# Nanobody substitutions at the surface of guanylate kinase

The target was guanylate kinase: MTKQGRVFVICGAAGSGKTTVARYLCEQFHLHRVITHTTRLPRPGERDGVDYHFETAQSMAKLHLLEAVTYDQARYGSSLEGLAEGWQQGQDDVIVLDTKGAVTYHQQLGSRVTIIFLTVSKLAALAHRMAGRGDDRSAIAARLQSPEYQRDLHLPAELRGIAQVVTNDDWAATTKHLQQIVGKTVTD

The starting nanobody, numbered sequentially along its chain, was: QLQLVESGGGLVQAGGSMRLSCAASGTVVLIGAGWHRQAPGKQRELVARIVFGRLDYDDSVKGRFTISRDNTKNTVYLQMNSLKVEDTAVYYCAAEFLTLKNGKLEELDYWGQGTQVTVSS

The two are predicted to dock like this:
Amino acid sequence: MTKQGRVFVICGAAGSGKTTVARYLCEQFHLHRVITHTTRLPRPGERDGVDYHFETAQSMAKLHLLEAVTYDQARYGSSLEGLAEGWQQGQDDVIVLDTKGAVTYHQQLGSRVTIIFLTVSKLAALAHRMAGRGDDRSAIAARLQSPEYQRDLHLPAELRGIAQVVTNDDWAATTKHLQQIVGKTVTD
Amino acid sequence: QLQLVESGGGLVQAGGSMRLSCAASGTVVLIGAGWHRQAPGKQRELVARIVFGRLDYDDSVKGRFTISRDNTKNTVYLQMNSLKVEDTAVYYCAAEFLTLKNGKLEELDYWGQGTQVTVSS
């Protein structure tokens, strides 16, 4: 019987630890970090097939995009082709998405998707984590009030009872919870 | 439009080598492929398969046949070495694809038309 490729979607507000969790899952469970697509030009130091697949409008149109957005006049998105890069090597995938992207993945991919929604017990912890990265206090305050941030603070109704909610207050507890969610899918 | 193109095959002396290929055209994502063979008077049997990076070989071909994939071309190869007369058969490529239709993931299974391999003594 053909193995069903899986994808673990990490979503949640900025400061909730999405990147740290995604890195942990790649390292601990040998998951493949999905490389997404953009139509913007590479910045100095970025490499095609590593940071993004850098696309033209024409090459992007040939992809089976699962979700896409336009930002600063460029398109960004993830694709079935990007997921297959890991699956073809025998790895399950991990990807960081906003909550809208997580809903779309659930709707399009069904049982192949595990949604991990990261949260924290207190909003002050998010601000503290942003400040520790060197963000300015006024920029942090503006970020916390933005519509995009407020959207990603809350589990969408479409994912209620579906998403695995992980409270990332204490790393030791977080990793135990992540191991319960991911561990059995990787041991075989 | 999806097309599955087989190539290779033909006549070869025992002890020789041959490579079969199976290529998908079109905008699809190949997730698994393999070859089955059918000798005269026999049932079709699995020869080799690669699915999600896992390799599976029939015992009769282990060590002699190698299946491999070129992900950039959606192509799978079967390298057949140390061929024996009993390897004579029609070889069928079988492929599994993913695509998106109406915003939903679909799995598609295709079989090739078959390629004759004849090993002479």
């Amino acid at each position: 019987m053909t193995k069903q490729g899986r994808v673990f979607v990490i979503c949640g507000a900025a400061g909730s630890g999405k990147t740290t969790v995604a890195r942990y899952l790649c390292e601990q469970f040998h998951l493949h970090r999905v490389i997404t697509h953009t139509t913007r030009l590479p910045r100095p130091g970025e490499r095609d097939g590593v940071d993004y697949h850098f696309e033209t409008a024409q090459s992007m149109a040939k992809l089976h995009l699962l979700e896409a957005v336009t930002y600063d006049q460029a398109r960004y998105g993830s694709s079935l082709e990007g997921l297959a890069e890991g699956w073809q090597q025998g790895q399950d995938d991990v990807i960081v998405l906003d909550t809208k992207g997580a809903v779309t993945y659930h709707q399009q991919l069904g049982s192949r998707v595990t949604i991990i929604f990261l949260t924290v017990s207190k909003l002050a912890a998010l601000a503290h984590r942003m400040a520790g990265r060197g963000d300015d206090r006024s920029a942090i305050a503006a970020r916390l009030q933005s519509p995009e941030y407020q959207r990603d603070l809350h589990l969408p109704a479409e994912l209620r009872g579906i998403a695995q909610v992980v409270t990332n207050d204490d790393w030791a507890a977080t990793t135990k919870h992540l191991q319960q969610i991911v561990g059995k899918t990787v041991t075989d | 439009q999806l097309q599955l193109v087989e190539s290779g095959g033909g006549l070869v002396q025992a002890g020789g080598s041959m490579r079969l290929s199976c290529a998908a055209s079109g905008t699809v994502v190949l997730i698994g492929a393999g070859w089955h063979r059918q000798a005269p008077g026999k049932q079709r049997e699995l020869v080799a398969r690669i699915v999600f990076g896992r390799l599976d070989y029939d015992d009769s071909v282990k060590g002699r046949f190698t299946i491999s994939r070129d992900n950039t071309k959606n192509t799978v190869y079967l390298q057949m070495n140390s061929l024996k007369v009993e390897d004579t058969a029609v070889y069928y490529c079988a492929a599994e694809f993913l695509t998106l239709k109406n915003g939903k993931l679909e799995e598609l299974d295709y079989w090739g038309q078959g390629t004759q391999v004849t090993v002479s003594s």

All structures and binding outcomes described here were predicted by computation, not measured.

## CDR2 and its neighbouring loops

The first step, L30Y/F52L, left predicted binding about the same, and the starting design remained the running best. Position 30 in CDR1 hydrogen-bonded to the target's Q88 through its backbone, which tyrosine could do as well as leucine. In CDR2, F52 had rested against the target's K3, G5 and W87. Leucine made similar contacts and kept the backbone hydrogen bond to the target's G90, so an aromatic ring appeared dispensable.

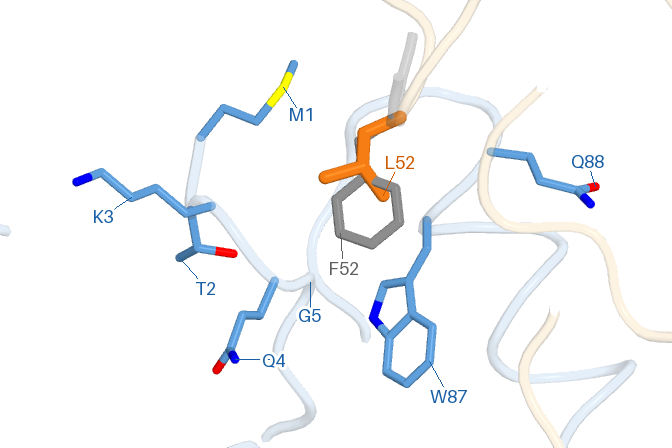
F52L is shown near target residues K3, Q4, G5 and W87, with the old side chain gray, the new one orange and the target's residues blue. Dashes in these pictures mark polar contacts in a single prediction; the text follows the consensus of the predictions, so the two can differ.

With F52D/K104H, computed binding went down, and the pair was dropped. The variant could not be placed reliably on the target. K104 in CDR3 had only grazed the target's Q107 and Q108, so a short, charged aspartate in place of F52 was the likelier cause, although the two substitutions were not separated.

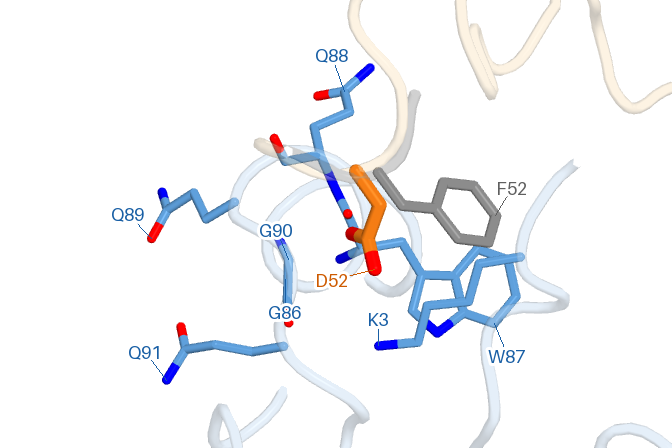
F52D is shown near target residues K3, W87 and G90, with the variant laid onto the earlier design's pose.

F52V alone also weakened predicted binding and was discarded. Again the binding geometry was uncertain. Valine is hydrophobic like leucine, but it is shorter and branches next to the backbone, so it may have failed to reach the target's K3 and W87.

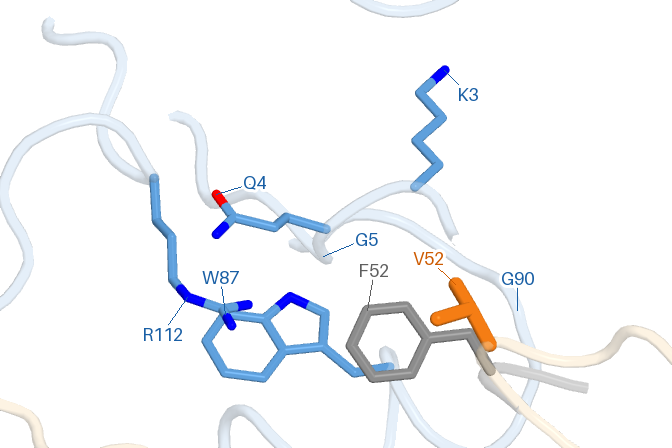
F52V is shown with target residues K3, G5, W87 and G90.

Predicted binding was much weaker after R54Y/L105W, which was not kept. R54 in CDR2 had made only glancing contact with the target's M1 and K3. L105 in CDR3, by contrast, had nestled against the target's L80, L109 and R112 while forming a backbone hydrogen bond with Q108. Tryptophan may have been too bulky there, but this was only an inference, since two residues changed and no dependable pose emerged.

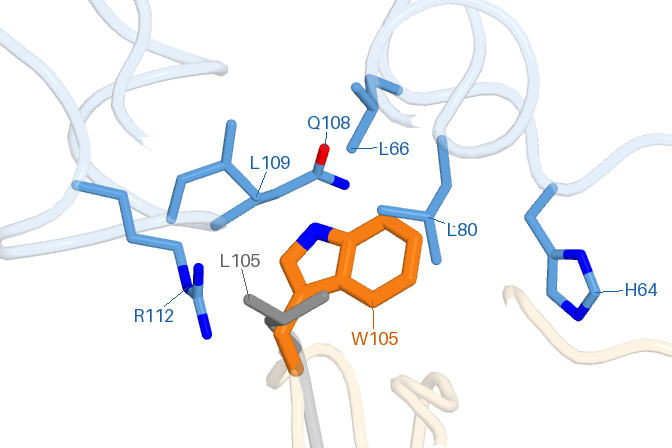
L105W is shown among target residues L80, Q108, L109 and R112.

G103Y, in CDR3, made little difference to computed binding, and the running best stayed as it was. Glycine had brushed the target's Q108, and the much larger tyrosine still only skimmed Q107 and Q108, suggesting a position on the rim with room to spare. Elsewhere, the binder's F52 gained contact with the target's Q91, while framework residue R69 lost its hydrogen bond to the target's Q88 backbone.

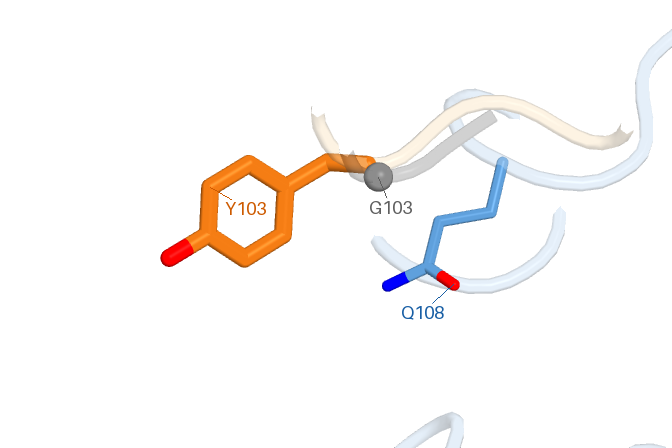
G103Y is shown beside target residue Q108.

The next step, F52R, made predicted binding much stronger and became the running best. Arginine kept the backbone hydrogen bond to the target's G90. In place of phenylalanine's nonpolar contacts, it lay against G90, hydrogen-bonded to the target backbone at K3, W87, G90 and Q91, and formed a salt bridge with D92. A loop with exposed carbonyl oxygens and a nearby acid suits a long, positively charged hydrogen-bond donor. That match probably explained the gain, which came even though the binder's V51 lost contact with the target's T2.

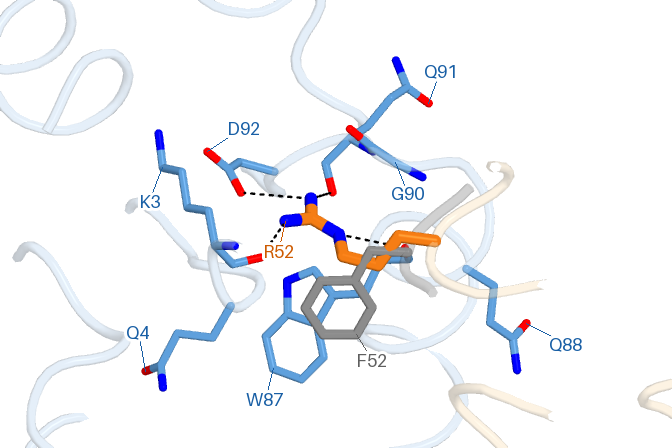
F52R is shown with target residues K3, W87, G90, Q91 and D92.

Computed binding held level when G53S was added to this design, so the serine was not retained. Glycine's backbone hydrogen bond to the target's Q88 gave way to a contact with Q89. The binder's R52 lost its hydrogen bonds to the target's G90 but settled against W87, and framework residue N71 came against the target's Q88. The gains and losses seemed to cancel.

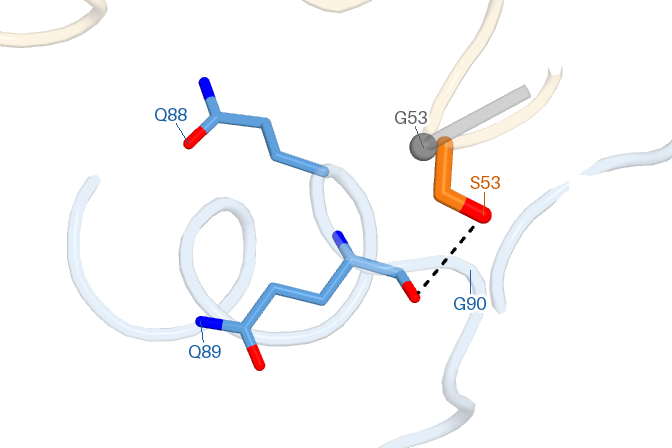
G53S is shown beside target residues Q88, Q89 and G90.

## CDR1 and CDR3 around the target's L80 to Q88 helix

L100F, in CDR3, lowered computed binding and was set aside. Leucine had lain against the target's H64 and L66. Phenylalanine kept those contacts and also reached L80 and Q108, while the binder's R52 lost its hydrogen bond to the target's W87 backbone. The larger ring may have shifted how the nanobody sat, but the contacts did not clearly explain the decline. Touching more of the target was no guarantee of a better fit.

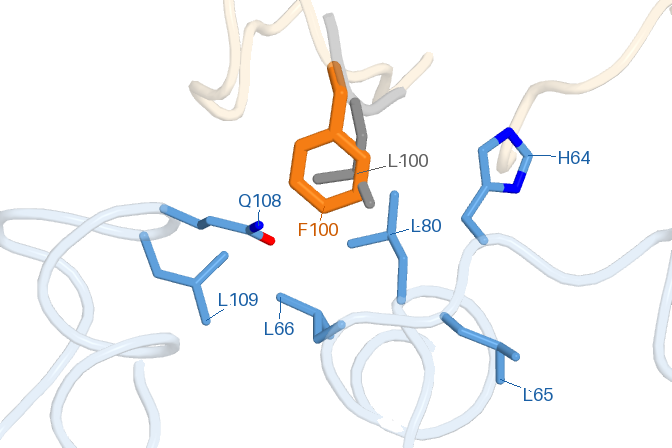
L100F is shown among target residues H64, L66, L80 and Q108.

The CDR1 pair I31M/G32N strengthened predicted binding and joined F52R in the running best. I31 had scarcely reached the target's Q88, whereas methionine lay along the helix against A84, W87 and Q88. Position 32 had no persistent target contact before or after, and the binder's R52 lost its hydrogen bond to the W87 backbone here too. A long, flexible, nonpolar side chain following the helix surface was a plausible source of the gain, but neither substitution was tried alone.

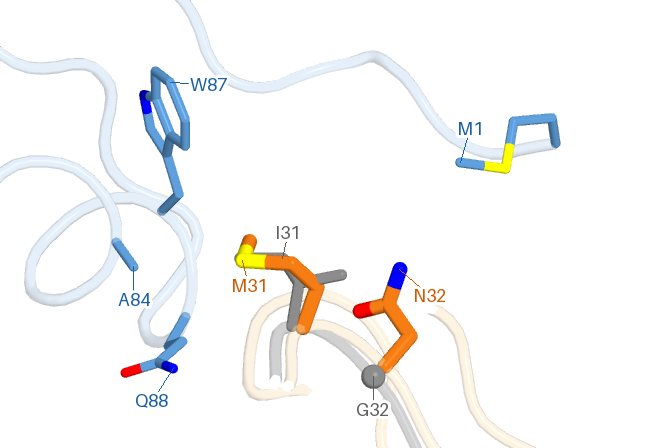
I31M/G32N is shown with target residues A84, W87 and Q88.

Computed binding went down with N32F, so asparagine stayed. Where N32 had made no lasting contact, the ring managed only a faint touch on the target's W87. This did not account for the loss, though a bulky residue here might have disturbed the nanobody's own loops.

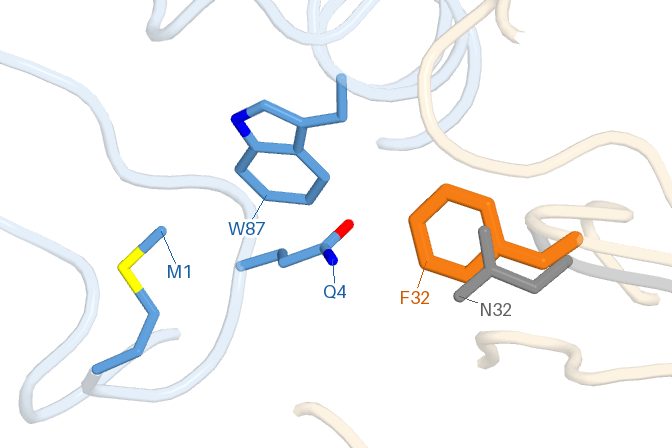
N32F is shown near target residues M1, Q4 and W87.

## CDR3 and the target surface from H64 to R112

L100G made predicted binding much weaker and was rejected. Without a side chain, position 100 lost the target's L66 and hardly reached H64, and the binder's neighbouring T99 lost its hydrogen bond to H64. Glycine removes hydrophobic surface and makes a loop more flexible, so leucine had probably both covered this patch and steadied its neighbour.

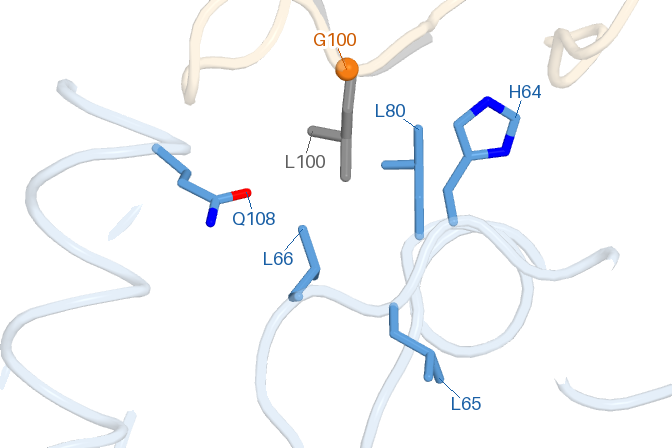
L100G is shown with target residues H64, L66 and L80.

A large fall in computed binding also followed N32S/L105D, and neither substitution was kept. Position 32 still had no regular partner on the target. Aspartate at 105 preserved the backbone hydrogen bond to the target's Q108 and the contact with L109, and even formed a salt bridge with R112, but it lost L80. The binder's L98 gained contact with the target's R112, while M31 came away from the target's A84 and Q88. Placing a charge beside leucines strips it of water, a cost the salt bridge may not have repaid, although N32S could also have contributed.

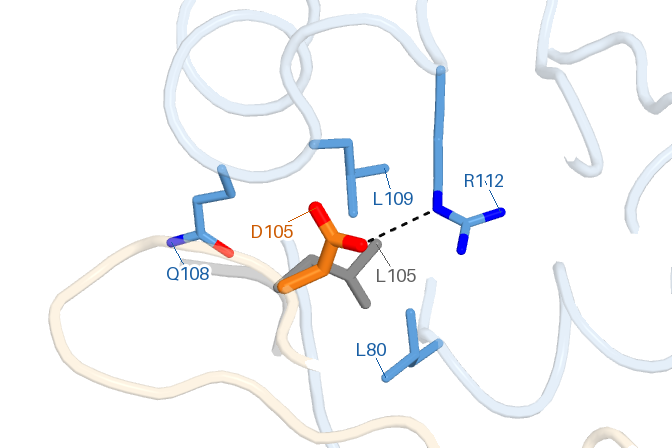
L105D is shown among target residues L80, Q108, L109 and R112.

E106V left predicted binding essentially unchanged and was not carried forward. Neither glutamate nor valine engaged the target consistently, which probably explained why such different chemistry was tolerated right next to L105. The binder's M31 lost contact with the target's A84 at no evident cost.

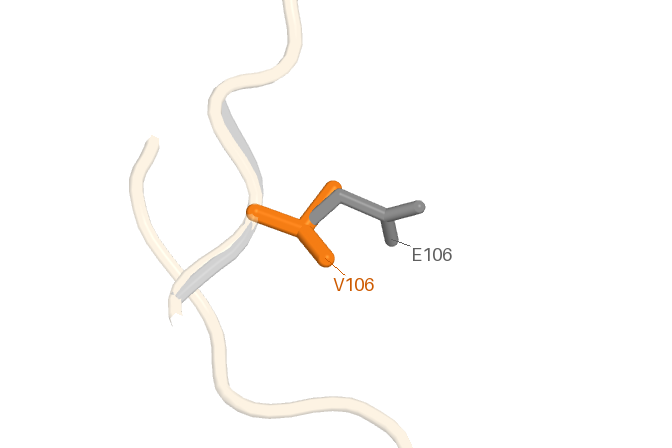
E106V is shown with no target residue close enough to be drawn.

After L100H/L105S, computed binding dropped sharply, and the running best stood. Histidine maintained contact with the target's H64 and L66 and added a hydrogen bond to Q108. Serine kept only the backbone bond to Q108, giving up leucine's contacts with the target's L80, L109 and R112. The binder's T99 also lost its bond to H64, and M31 withdrew from A84 and Q88 on the target helix. The new polar contact apparently could not make up for replacing both leucines, though their separate shares were unknown.

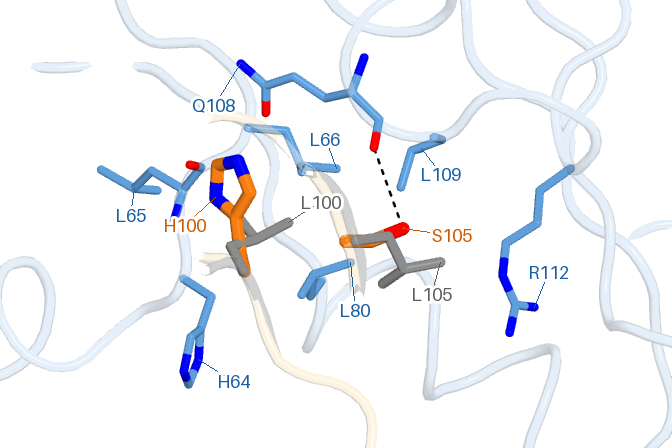
L100H/L105S is shown with target residues H64, L66, L80, Q108, L109 and R112.

With L100I, predicted binding was about the same, so leucine was retained. Isoleucine covered the target's H64 and L66 as leucine had and also touched L80, while the binder's K104 gained a hydrogen bond to the target's Q107 backbone. Set beside the glycine and phenylalanine results, this suggested that the site preferred a medium-sized aliphatic side chain, with either branching pattern.

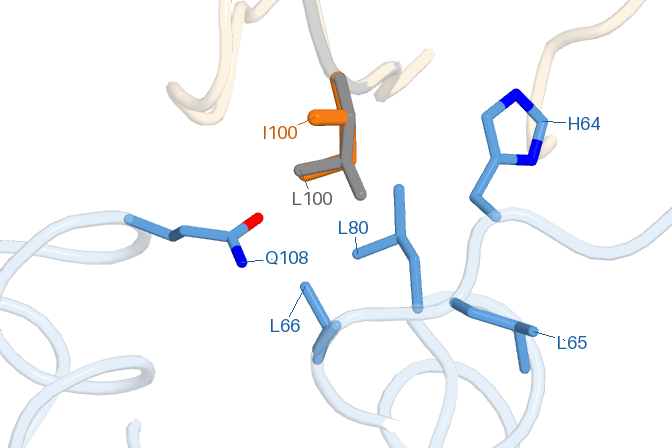
L100I is shown beside target residues H64, L66 and L80.

L105Y/E107A gave much weaker predicted binding and was discarded. Tyrosine kept all of leucine's partners and added a hydrogen bond to the target's R112. Alanine gave up E107's salt bridge to R112 and its hydrogen bond to the target's Q4, and the binder's M31 slipped off the target's A84. The lost charge pair, crowding by the aromatic ring, or both could have been responsible.

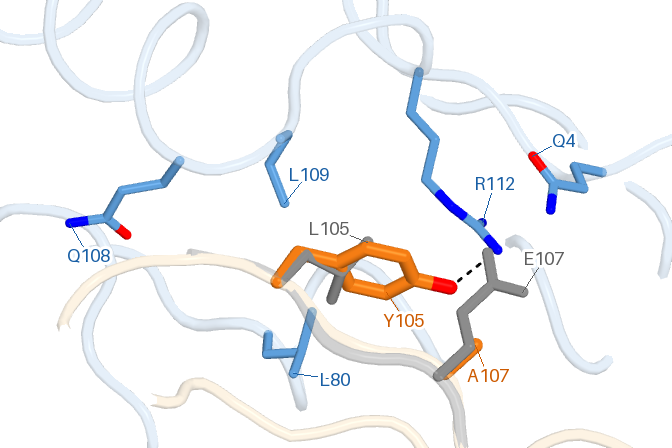
L105Y/E107A is shown with target residues Q4, L80, L109 and R112.

Computed binding fell steeply with L100D/L105M, which was also dropped. No trustworthy pose was available to compare with the leucines' earlier contacts. Methionine is a fairly conservative replacement for leucine, so an aspartate facing the target's nonpolar L66 was the more obvious suspect, but neither change was isolated.

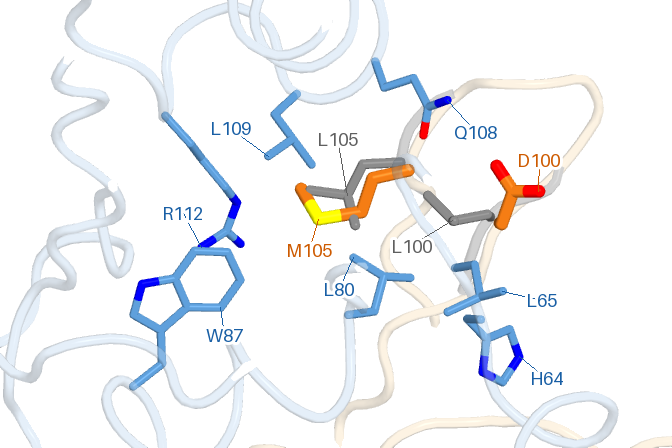
L100D/L105M is shown near target residues H64, L80, Q108, L109 and R112.

T27Q/E107N produced no appreciable change in predicted binding and was not adopted. Position 27 in CDR1 bonded to the target's H64 through its backbone, and glutamine did the same. Asparagine at 107 only brushed the target's Q4 and R112, losing glutamate's hydrogen bond and salt bridge, and the binder's T99 lost its bond to H64. These polar links therefore seemed dispensable, which made tyrosine the likelier, though unproven, cause of the decline with L105Y/E107A.

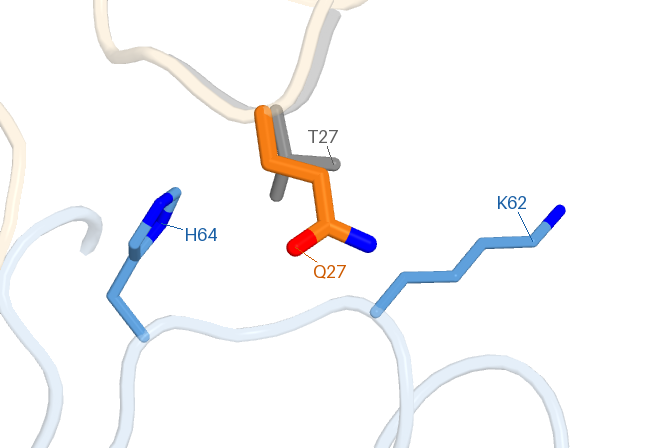
T27Q is shown beside target residues K62 and H64.

## The whole interface

The best design overall carried I31M/G32N/F52R, and its predicted binding was much stronger than that of the starting nanobody, with a confidently modelled interface. Its sequence was: QLQLVESGGGLVQAGGSMRLSCAASGTVVLMNAGWHRQAPGKQRELVARIVRGRLDYDDSVKGRFTISRDNTKNTVYLQMNSLKVEDTAVYYCAAEFLTLKNGKLEELDYWGQGTQVTVSS

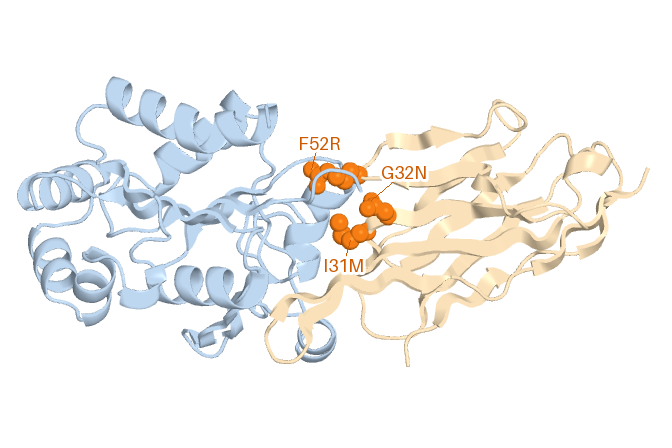
The whole final complex is shown with the target pale blue, the binder pale orange and the side chains of I31M/G32N/F52R as orange spheres.

The predictions favored a binder that combined a polar anchor in CDR2 with closely fitted nonpolar side chains in CDR1 and CDR3. The clearest preference was for arginine at position 52, long enough to reach the target's G90 backbone and D92. Methionine at 31, introduced together with asparagine at 32, covered the target helix at A84, W87 and Q88. In CDR3, the predictions favored leucine or isoleucine at 100, against the target's H64 and L66, and leucine at 105, against L80, L109 and R112. Every variant that replaced L105 fared much worse, though each carried a second substitution. The binder's V29 and L98 also lay against the target's L80 but were never varied.

The predictions disfavored valine at 52, phenylalanine at 32 or 100, and glycine at 100, along with pairs that put aspartate at 52, polar residues at 100 or 105, or large rings at 105. Positions 27, 30, 53, 103 and 106 accepted the substitutions tried without benefit, as did 107 with asparagine. Added hydrogen bonds and salt bridges went with stronger computed binding at the target's G90 to D92 loop, but did not rescue designs that gave up L105 in CDR3.